# Mutations in a minibinder against an HPt domain-containing protein

The target was an HPt domain-containing protein from Hyphomicrobiales.

Target sequence: MADETLIDRAHLEAQTGGDDDFANELLGLFSEQCRRLMPGLENVSLSATERADLAHTLKGSALGVGTTRIASRASEAEDALRAGSPAVPDLVQALALAVDETLAVLAGQG

Starting binder: SEEEIKENDRKFEPKLEWLLGFAKDTLEIIKRRPRIAELVISDALEFIGALIRRVGKKVVSKEFKKRVEDLGDSFVKKVKEIQ

Predicted structure:
């Protein structure tokens, strides 16, 4: 499991044309997305494919804003969910931790 | 200036391209997964809306502005067609 950075600031700068206010808005929207999607990812009453589609959505958003640890963990969780892997509970927990760590950094930055 | 317009178009092109892919992925999910559709629709709309608002505050080409507005309009239309 790679030790990715929590936030790739160079990527986010490239995606926003160096517009710090826009970058902060996107990171805020991403934070709200995490709060909306993680309960479903953790909800075993949803099907594995529904949970995998939530992980896919989070991965796409994370790649877009540069939260690379979340993107990596979301990718692993998605793959495990689609494969029916017994590692799913551990990988979803690792994703949740990456989300908690990233959001804590975002809150401290501003 | 024409140079400022071209620079701003270039600066925002990567985000527009990302959002086009993200919106396409979202539409495919809502076709298959009605129980999570509202969650993913809301997120896509918020990201698209943020780009629309930011482009509206910048000097960009008419073509670029139309592409961003068309993304928003097309996404909403396609969501309604699915629902």
């Amino acid at each position: 499991m790679a030790d990715e950075t929590l936030i790739d600031r160079a990527h986010l700068e490239a995606q926003t044309g160096g517009d710090d206010d826009f970058a902060n808005e996107l990171l805020g929207l991403f934070s709200e997305q995490c709060r909306r999607l993680m309960p479903g990812l953790e909800n075993v009453s949803l099907s594995a494919t529904e949970r995998a589609d939530l992980a896919h959505t989070l991965k796409g958003s994370a790649l877009g804003v540069g939260t690379t640890r979340i993107a990596s963990r979301a990718s692993e969780a998605e793959d495990a969910l689609r494969a029916g892997s017994p590692a799913v509970p551990d990988l979803v927990q690792a994703l949740a931790l990456a989300v908690d760590e990233t959001l804590a950094v975002l809150a401290g930055q501003g | 200036s024409e140079e400022e317009i071209k620079e701003n178009d270039r600066k925002f092109e990567p985000k527009l391209e990302w959002l086009l892919g993200f919106a396409k992925d979202t539409l495919e999910i809502i076709k298959r997964r009605p129980r999570i559709a509202e969650l993913v629709i809301s997120d896509a709309l918020e990201f698209i809306g943020a780009l629309i608002r930011r482009v509206g505050k910048k000097v960009v080409s008419k073509e670029f502005k139309k592409r961003v507005e068309d993304l928003g309009d097309s996404f909403v239309k396609k969501v309604k067609e699915i629902q």

All structures and binding outcomes reported here were computed, not measured.

## 1. P14M, E46Y and A50L

In the starting binder, E46 rested on target L29, while P14 grazed target A14 and Q15, and A50 grazed target F22, E25, L26 and L29. The mutant was predicted to be severely damaging and was dropped. It had no reliable bound structure, so crowding near target L29 was only a possible cause.

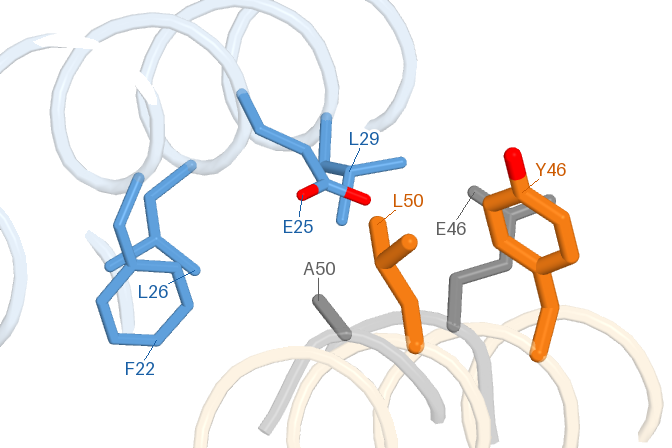
A50L and E46Y overlaid on the starting pose near target F22, E25, L26 and L29, with old side chains gray, new ones orange and target residues blue. Dashes in these pictures mark polar contacts in a single prediction; the text counts only contacts that most of the models share.

## 2. K15L and F22Y

In helix 1, K15 hydrogen-bonded to target Q15 and the G64 backbone and touched target F22 and L26; binder F22 lay against target T57, G60 and S61. The pair was expected to enhance affinity and became the current lead. L15 kept only the hydrophobic contacts, and Y22 added a hydrogen bond to target Q33. Either that bond or removing a charge from a nonpolar patch could have helped.

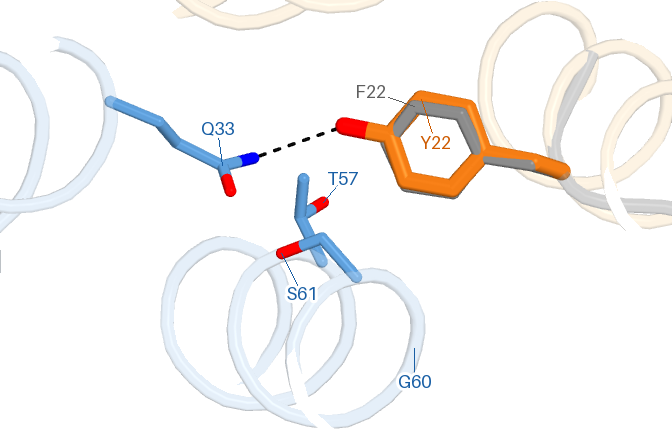
F22Y with target Q33, T57, G60 and S61.

## 3. R32N and I36M

Binder R32 formed a salt bridge with target D53, and I36 touched target L54. The mutations were predicted to be tolerated but were not kept. N32 disengaged, while M36 reached target E50 as well as L54. Relief of repulsion from nearby target R82 may have offset the lost bridge.

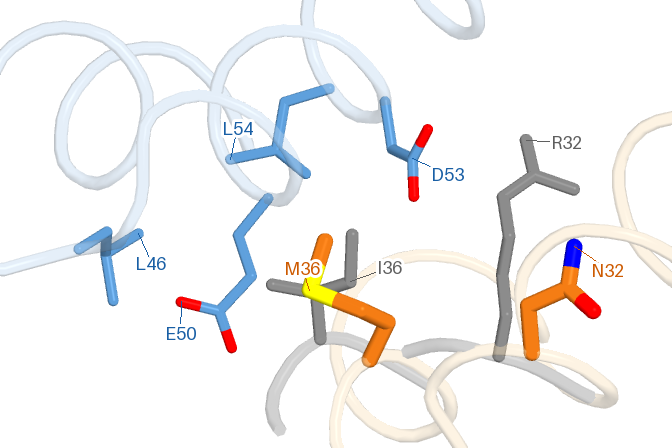
I36M and R32N with target L46, E50, D53 and L54.

## 4. F12L and D43V

Binder F12 contacted target F22, while D43 in helix 2 hydrogen-bonded to target Q33 and paired with target R36. By the model, this mutant was more likely to bind, and it became the current lead. L12 shifted to target T16. V43 nestled against target Q33, L37 and T57, bonding to Q33 through its backbone. Compact nonpolar packing may have outweighed the salt bridge, although neither mutation was tested alone.

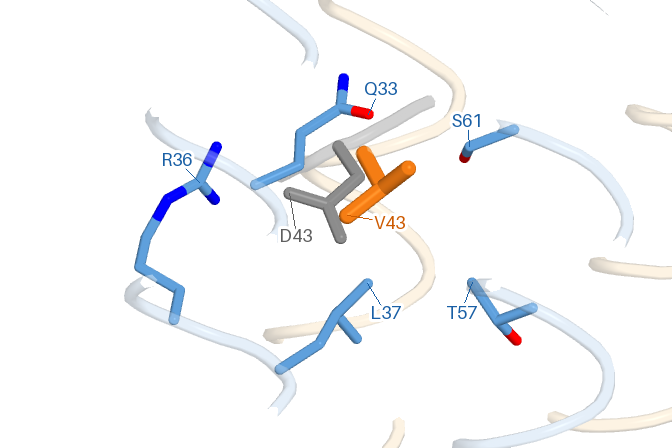
D43V with target Q33, R36, L37, T57 and S61.

## 5. V43L and E46Y

V43 sat among target Q33, L37 and T57; E46 touched target L29 and bonded to target Q33 and R36. The predicted effect was negative, and the current lead stayed. L43 traded target T57 for R36, and Y46 retained only L29. Lost polar bonds at 46 or extra bulk at 43 could have been responsible.

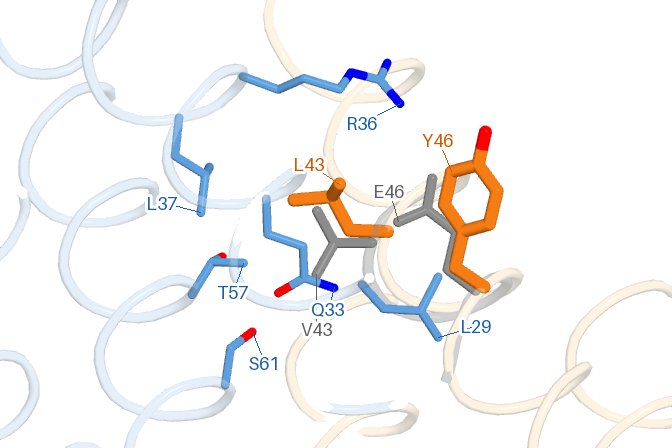
V43L and E46Y with target L29, Q33, R36, L37, T57 and S61.

## 6. R33H, I36K and K58R

Binder loop residue R33 engaged target T49, E50 and D53, I36 lay against target E50 and L54, and K58 brushed target D19. The set was expected to reduce affinity and was discarded. H33 hydrogen-bonded to target D53, and K36 and R58 gained salt bridges to target E50 and D19, respectively. However, position 36 lost target L54 and binder R35 lost its own E50 bridge, suggesting that packing was sacrificed for little electrostatic gain.

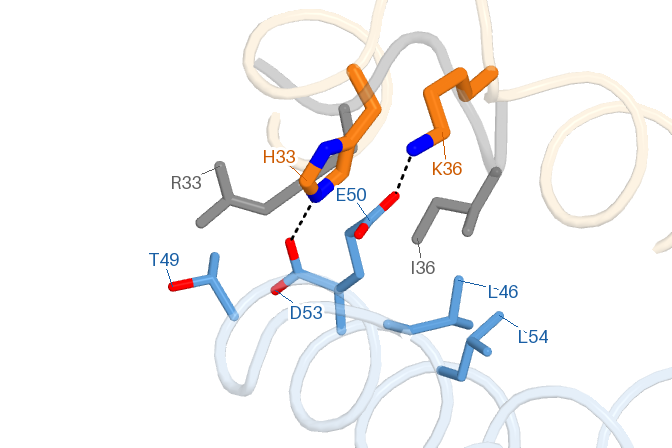
R33H and I36K with target L46, T49, E50, D53 and L54.

## 7. R33K and L51F

R33 bonded to target T49 and D53, whereas L51 scarcely reached target F22. The predicted effect was neutral, leaving the current lead in place. K33 made no stable contact, while F51 settled against target F22. The aromatic contact may have balanced the losses in the loop.

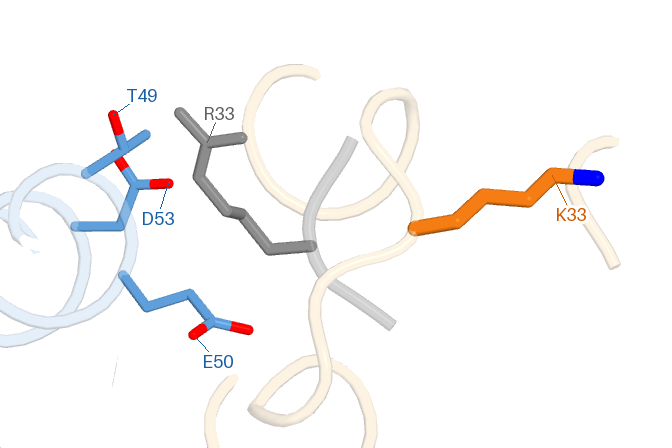
R33K with target T49, E50 and D53.

## 8. W18F and E46D

W18 covered target G60 and G64 and hydrogen-bonded to the G60 backbone; E46 engaged target L29, Q33 and R36. The mutant was about as likely to bind, by the model, and was not adopted. Both hydrogen bonds disappeared, but F18 still covered the glycines and D46 still paired with target R36, which apparently sufficed.

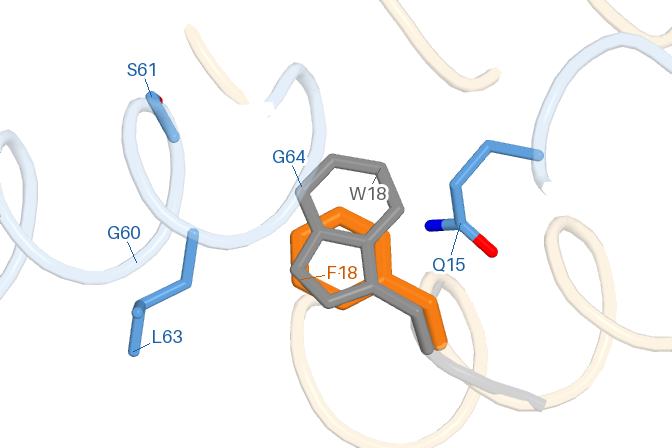
W18F with target Q15, G60, S61, L63 and G64.

## 9. L12D, L51R and R54H

L12 touched target T16, L51 skimmed target F22, and R54 formed a salt bridge with target D19. The combination was predicted to be damaging and was set aside. D12 lost contact, R51 hydrogen-bonded to target Q15, and H54 replaced the bridge with a hydrogen bond. Placing the charge of R51 against hydrophobic target F22 and L26 may have added to the cost.

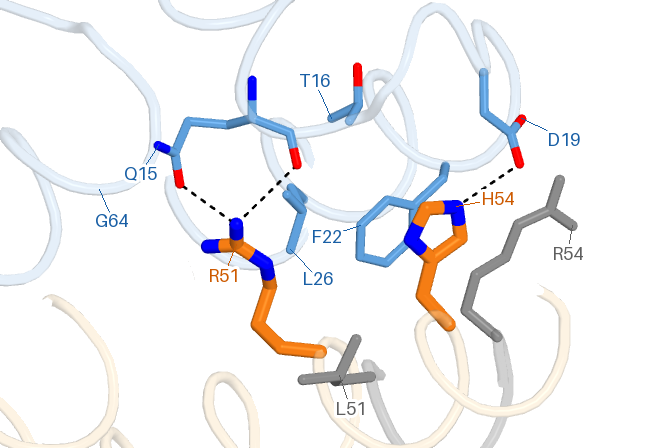
R54H and L51R with target Q15, T16, D19, F22, L26 and G64.

## 10. W18L and F47Q

W18 lay over target G60 and G64, and F47 in helix 2 fitted against target L26, Q33, S61 and V65. The mutations were expected to reduce affinity sharply, and neither was kept. L18 touched target L63 and G64 but lost G60, while Q47 made only a hydrogen bond to target Q33. Removing both rings probably stripped away central packing, though their shares could not be separated.

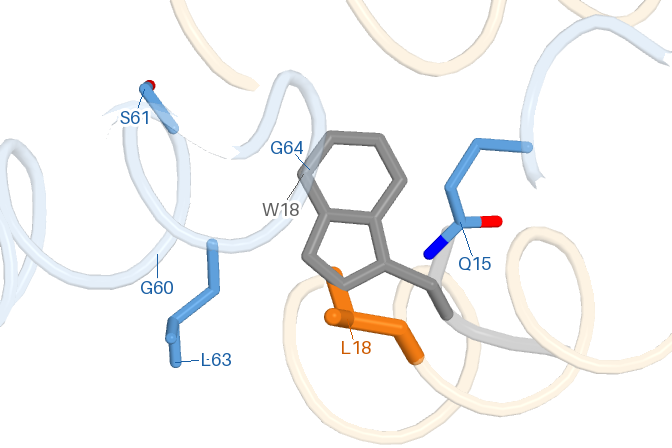
W18L with target Q15, G60, S61, L63 and G64.

## 11. R33H and L39E

R33 paired with target D53, and L39 leaned on target R36 and L37. Predicted affinity hardly changed, so the current lead stood. H33 hydrogen-bonded to target D53 and the T49 backbone, while E39 made only glancing contact. Hydrogen bonds seemed an adequate substitute for the loop's salt bridge, which pointed to I36K or K58R as the liability in mutant 6.

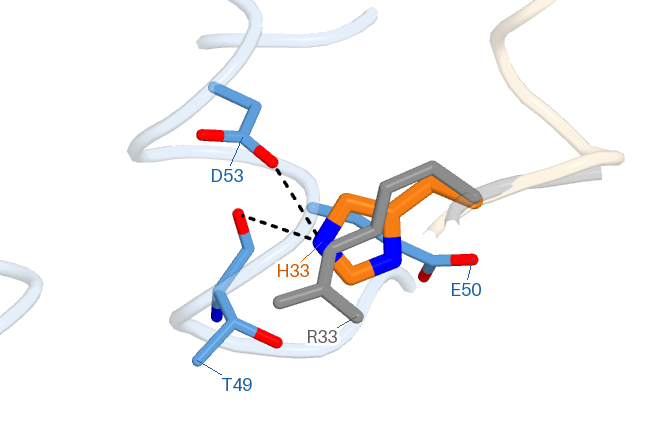
R33H with target T49, E50 and D53.

## 12. L15A, Y22F and R33N

L15 touched target Q15, F22 and L26, Y22 hydrogen-bonded to target S61 and the T57 backbone, and R33 bonded to target T49 and D53. The mutant was predicted to be advantageous and became the current lead. A15 kept target F22 and bonded to target Q15 through its backbone, the restored binder F22 lay on target G60 and S61, and N33 hydrogen-bonded to target D53. Binder L12 and W18 gained target F22 and Q15, respectively. Alanine may have let these neighbors settle closer, but no single mutation could be credited.

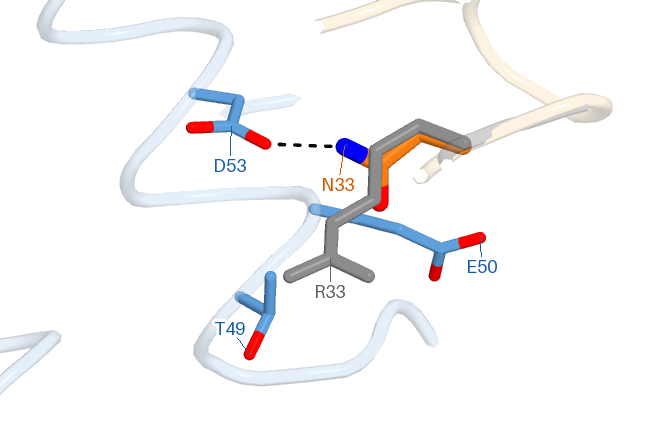
R33N with target T49, E50 and D53.

## 13. K11E, P14V and F47V

K11 touched target G17, P14 grazed target A14 and Q15, and F47 contacted target L26, L29, F30, Q33, S61 and V65. By the model, the mutant was less likely to bind, and it was dropped. Contacts at 11 and 14 changed little, but V47 only brushed target Q33. Valine was probably too short to fill this largely hydrophobic pocket.

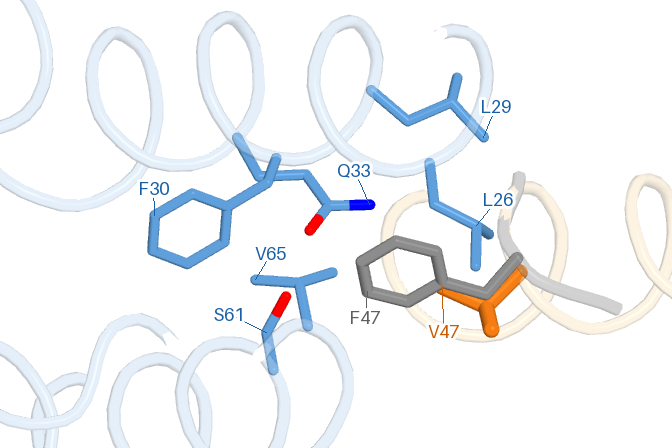
F47V with target L26, L29, F30, Q33, S61 and V65.

## 14. A15M and W18F

A15 contacted target Q15 and F22, and W18 engaged target Q15, G60 and G64. The pair was predicted to be tolerated, without displacing the current lead. M15 lay against target Q15 and F22, and F18 covered both glycines. Glycines leave the helix backbone exposed, and either flat ring appeared to suit that surface.

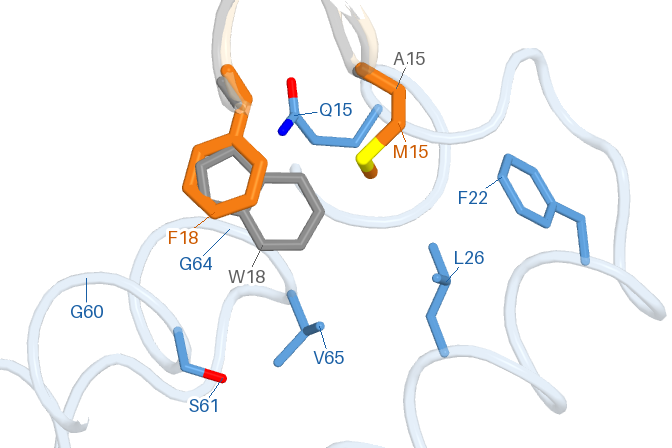
W18F and A15M with target Q15, F22, L26, G60, S61, G64 and V65.

## 15. F22W, D25T and E46D

Binder F22 touched target G60 and S61, D25 hydrogen-bonded to target H56, and E46 bonded to target Q33 and R36. The predicted effect was negative, and none was retained. W22 added target T57, but T25 and D46 lost their hydrogen bonds, and D46 sat near the like-charged target E32. Because E46D was tolerated in mutant 8, the lost H56 bond or the bulk of W22 may have mattered more.

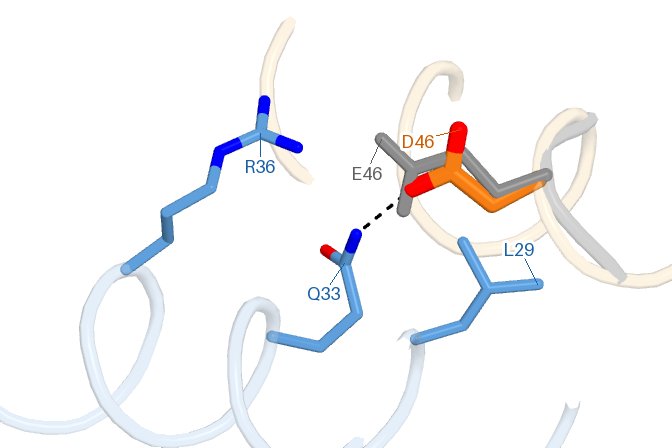
E46D with target L29, Q33 and R36.

## 16. E13L and S42T

E13 had no lasting contact with the target, and S42 hydrogen-bonded to target R36. Affinity was expected to stay about level, and the current lead remained. L13 stayed off the interface, and T42 touched target R36 without the bond, suggesting that it contributed little.

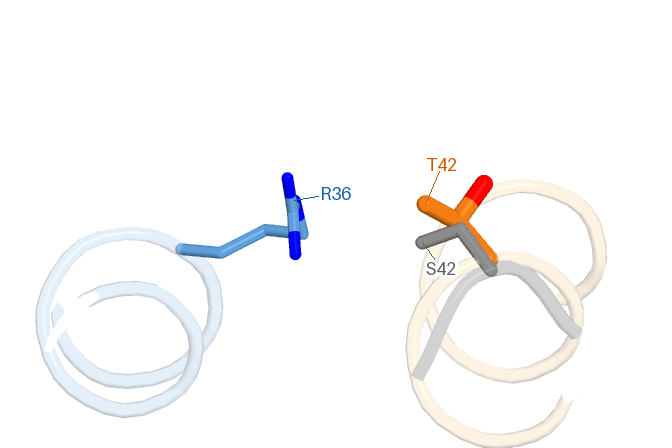
S42T with target R36.

## 17. F22S and R53L

Binder F22 rested on target G60 and S61, and R53 formed a salt bridge with target E25. The mutations were predicted to be tolerated but were not carried forward. Neither new side chain held a stable target contact, so the contacts did not explain the absence of a penalty.

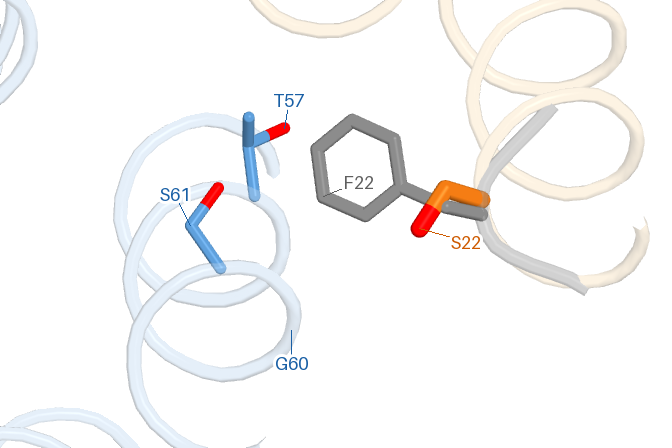
F22S with target T57, G60 and S61.

## 18. R32K and N33Q

R32 touched target T49 and paired with target D53, while N33 contacted target E50 and D53. The predicted effect was neutral, and the current lead was kept. K32 disengaged, but binder Q33 hydrogen-bonded to target T49 and D53, perhaps compensating.

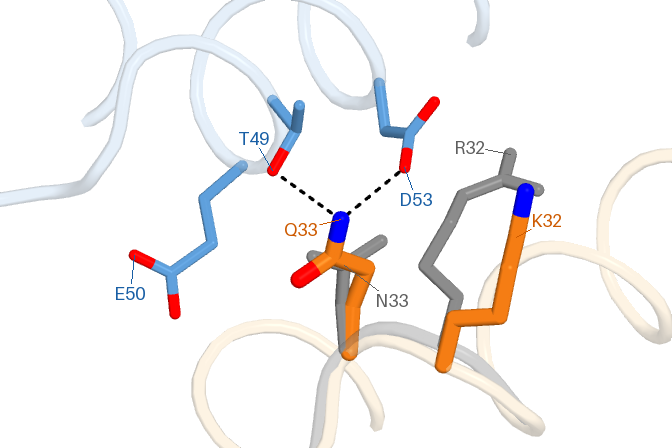
N33Q and R32K with target T49, E50 and D53.

## Final design and interface preferences

Mutant 12 ranked highest and was, by the model, far more likely to bind than the starting binder. Its net mutations were F12L, K15A, R33N and D43V.

Final sequence: SEEEIKENDRKLEPALEWLLGFAKDTLEIIKRNPRIAELVISVALEFIGALIRRVGKKVVSKEFKKRVEDLGDSFVKKVKEIQ

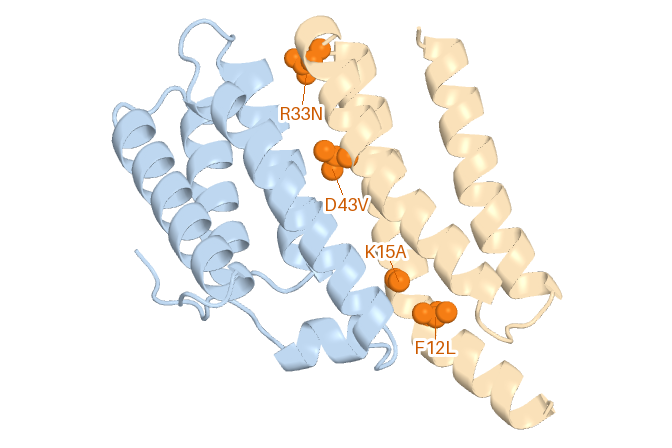
The final complex, with the target pale blue, the binder pale orange and side chains that differ from the start as orange spheres.

The predictions favored a nonpolar center on the binder: phenylalanine at 47 in the pocket around target L26, L29, F30 and V65, an aromatic ring at 18 over target G60 and G64, and compact valine at 43 beside target L37 and T57. Around it, they favored nonpolar side chains at 12, 15 and 51 near target F22, and at 36 near target L54. Preferred polar partners were an acid at 46 for target R36 and, more tentatively, aspartate at 25 for target H56 and arginine at 54 for target D19. Binder positions 22, 32 and 33 accepted several side chains.

The predictions disfavored removing the ring at 47, placing tyrosine at 46, and adding charges to the hydrophobic patches around target F22 and L54. Every mutant combined several mutations, so these single-position preferences remained inferences.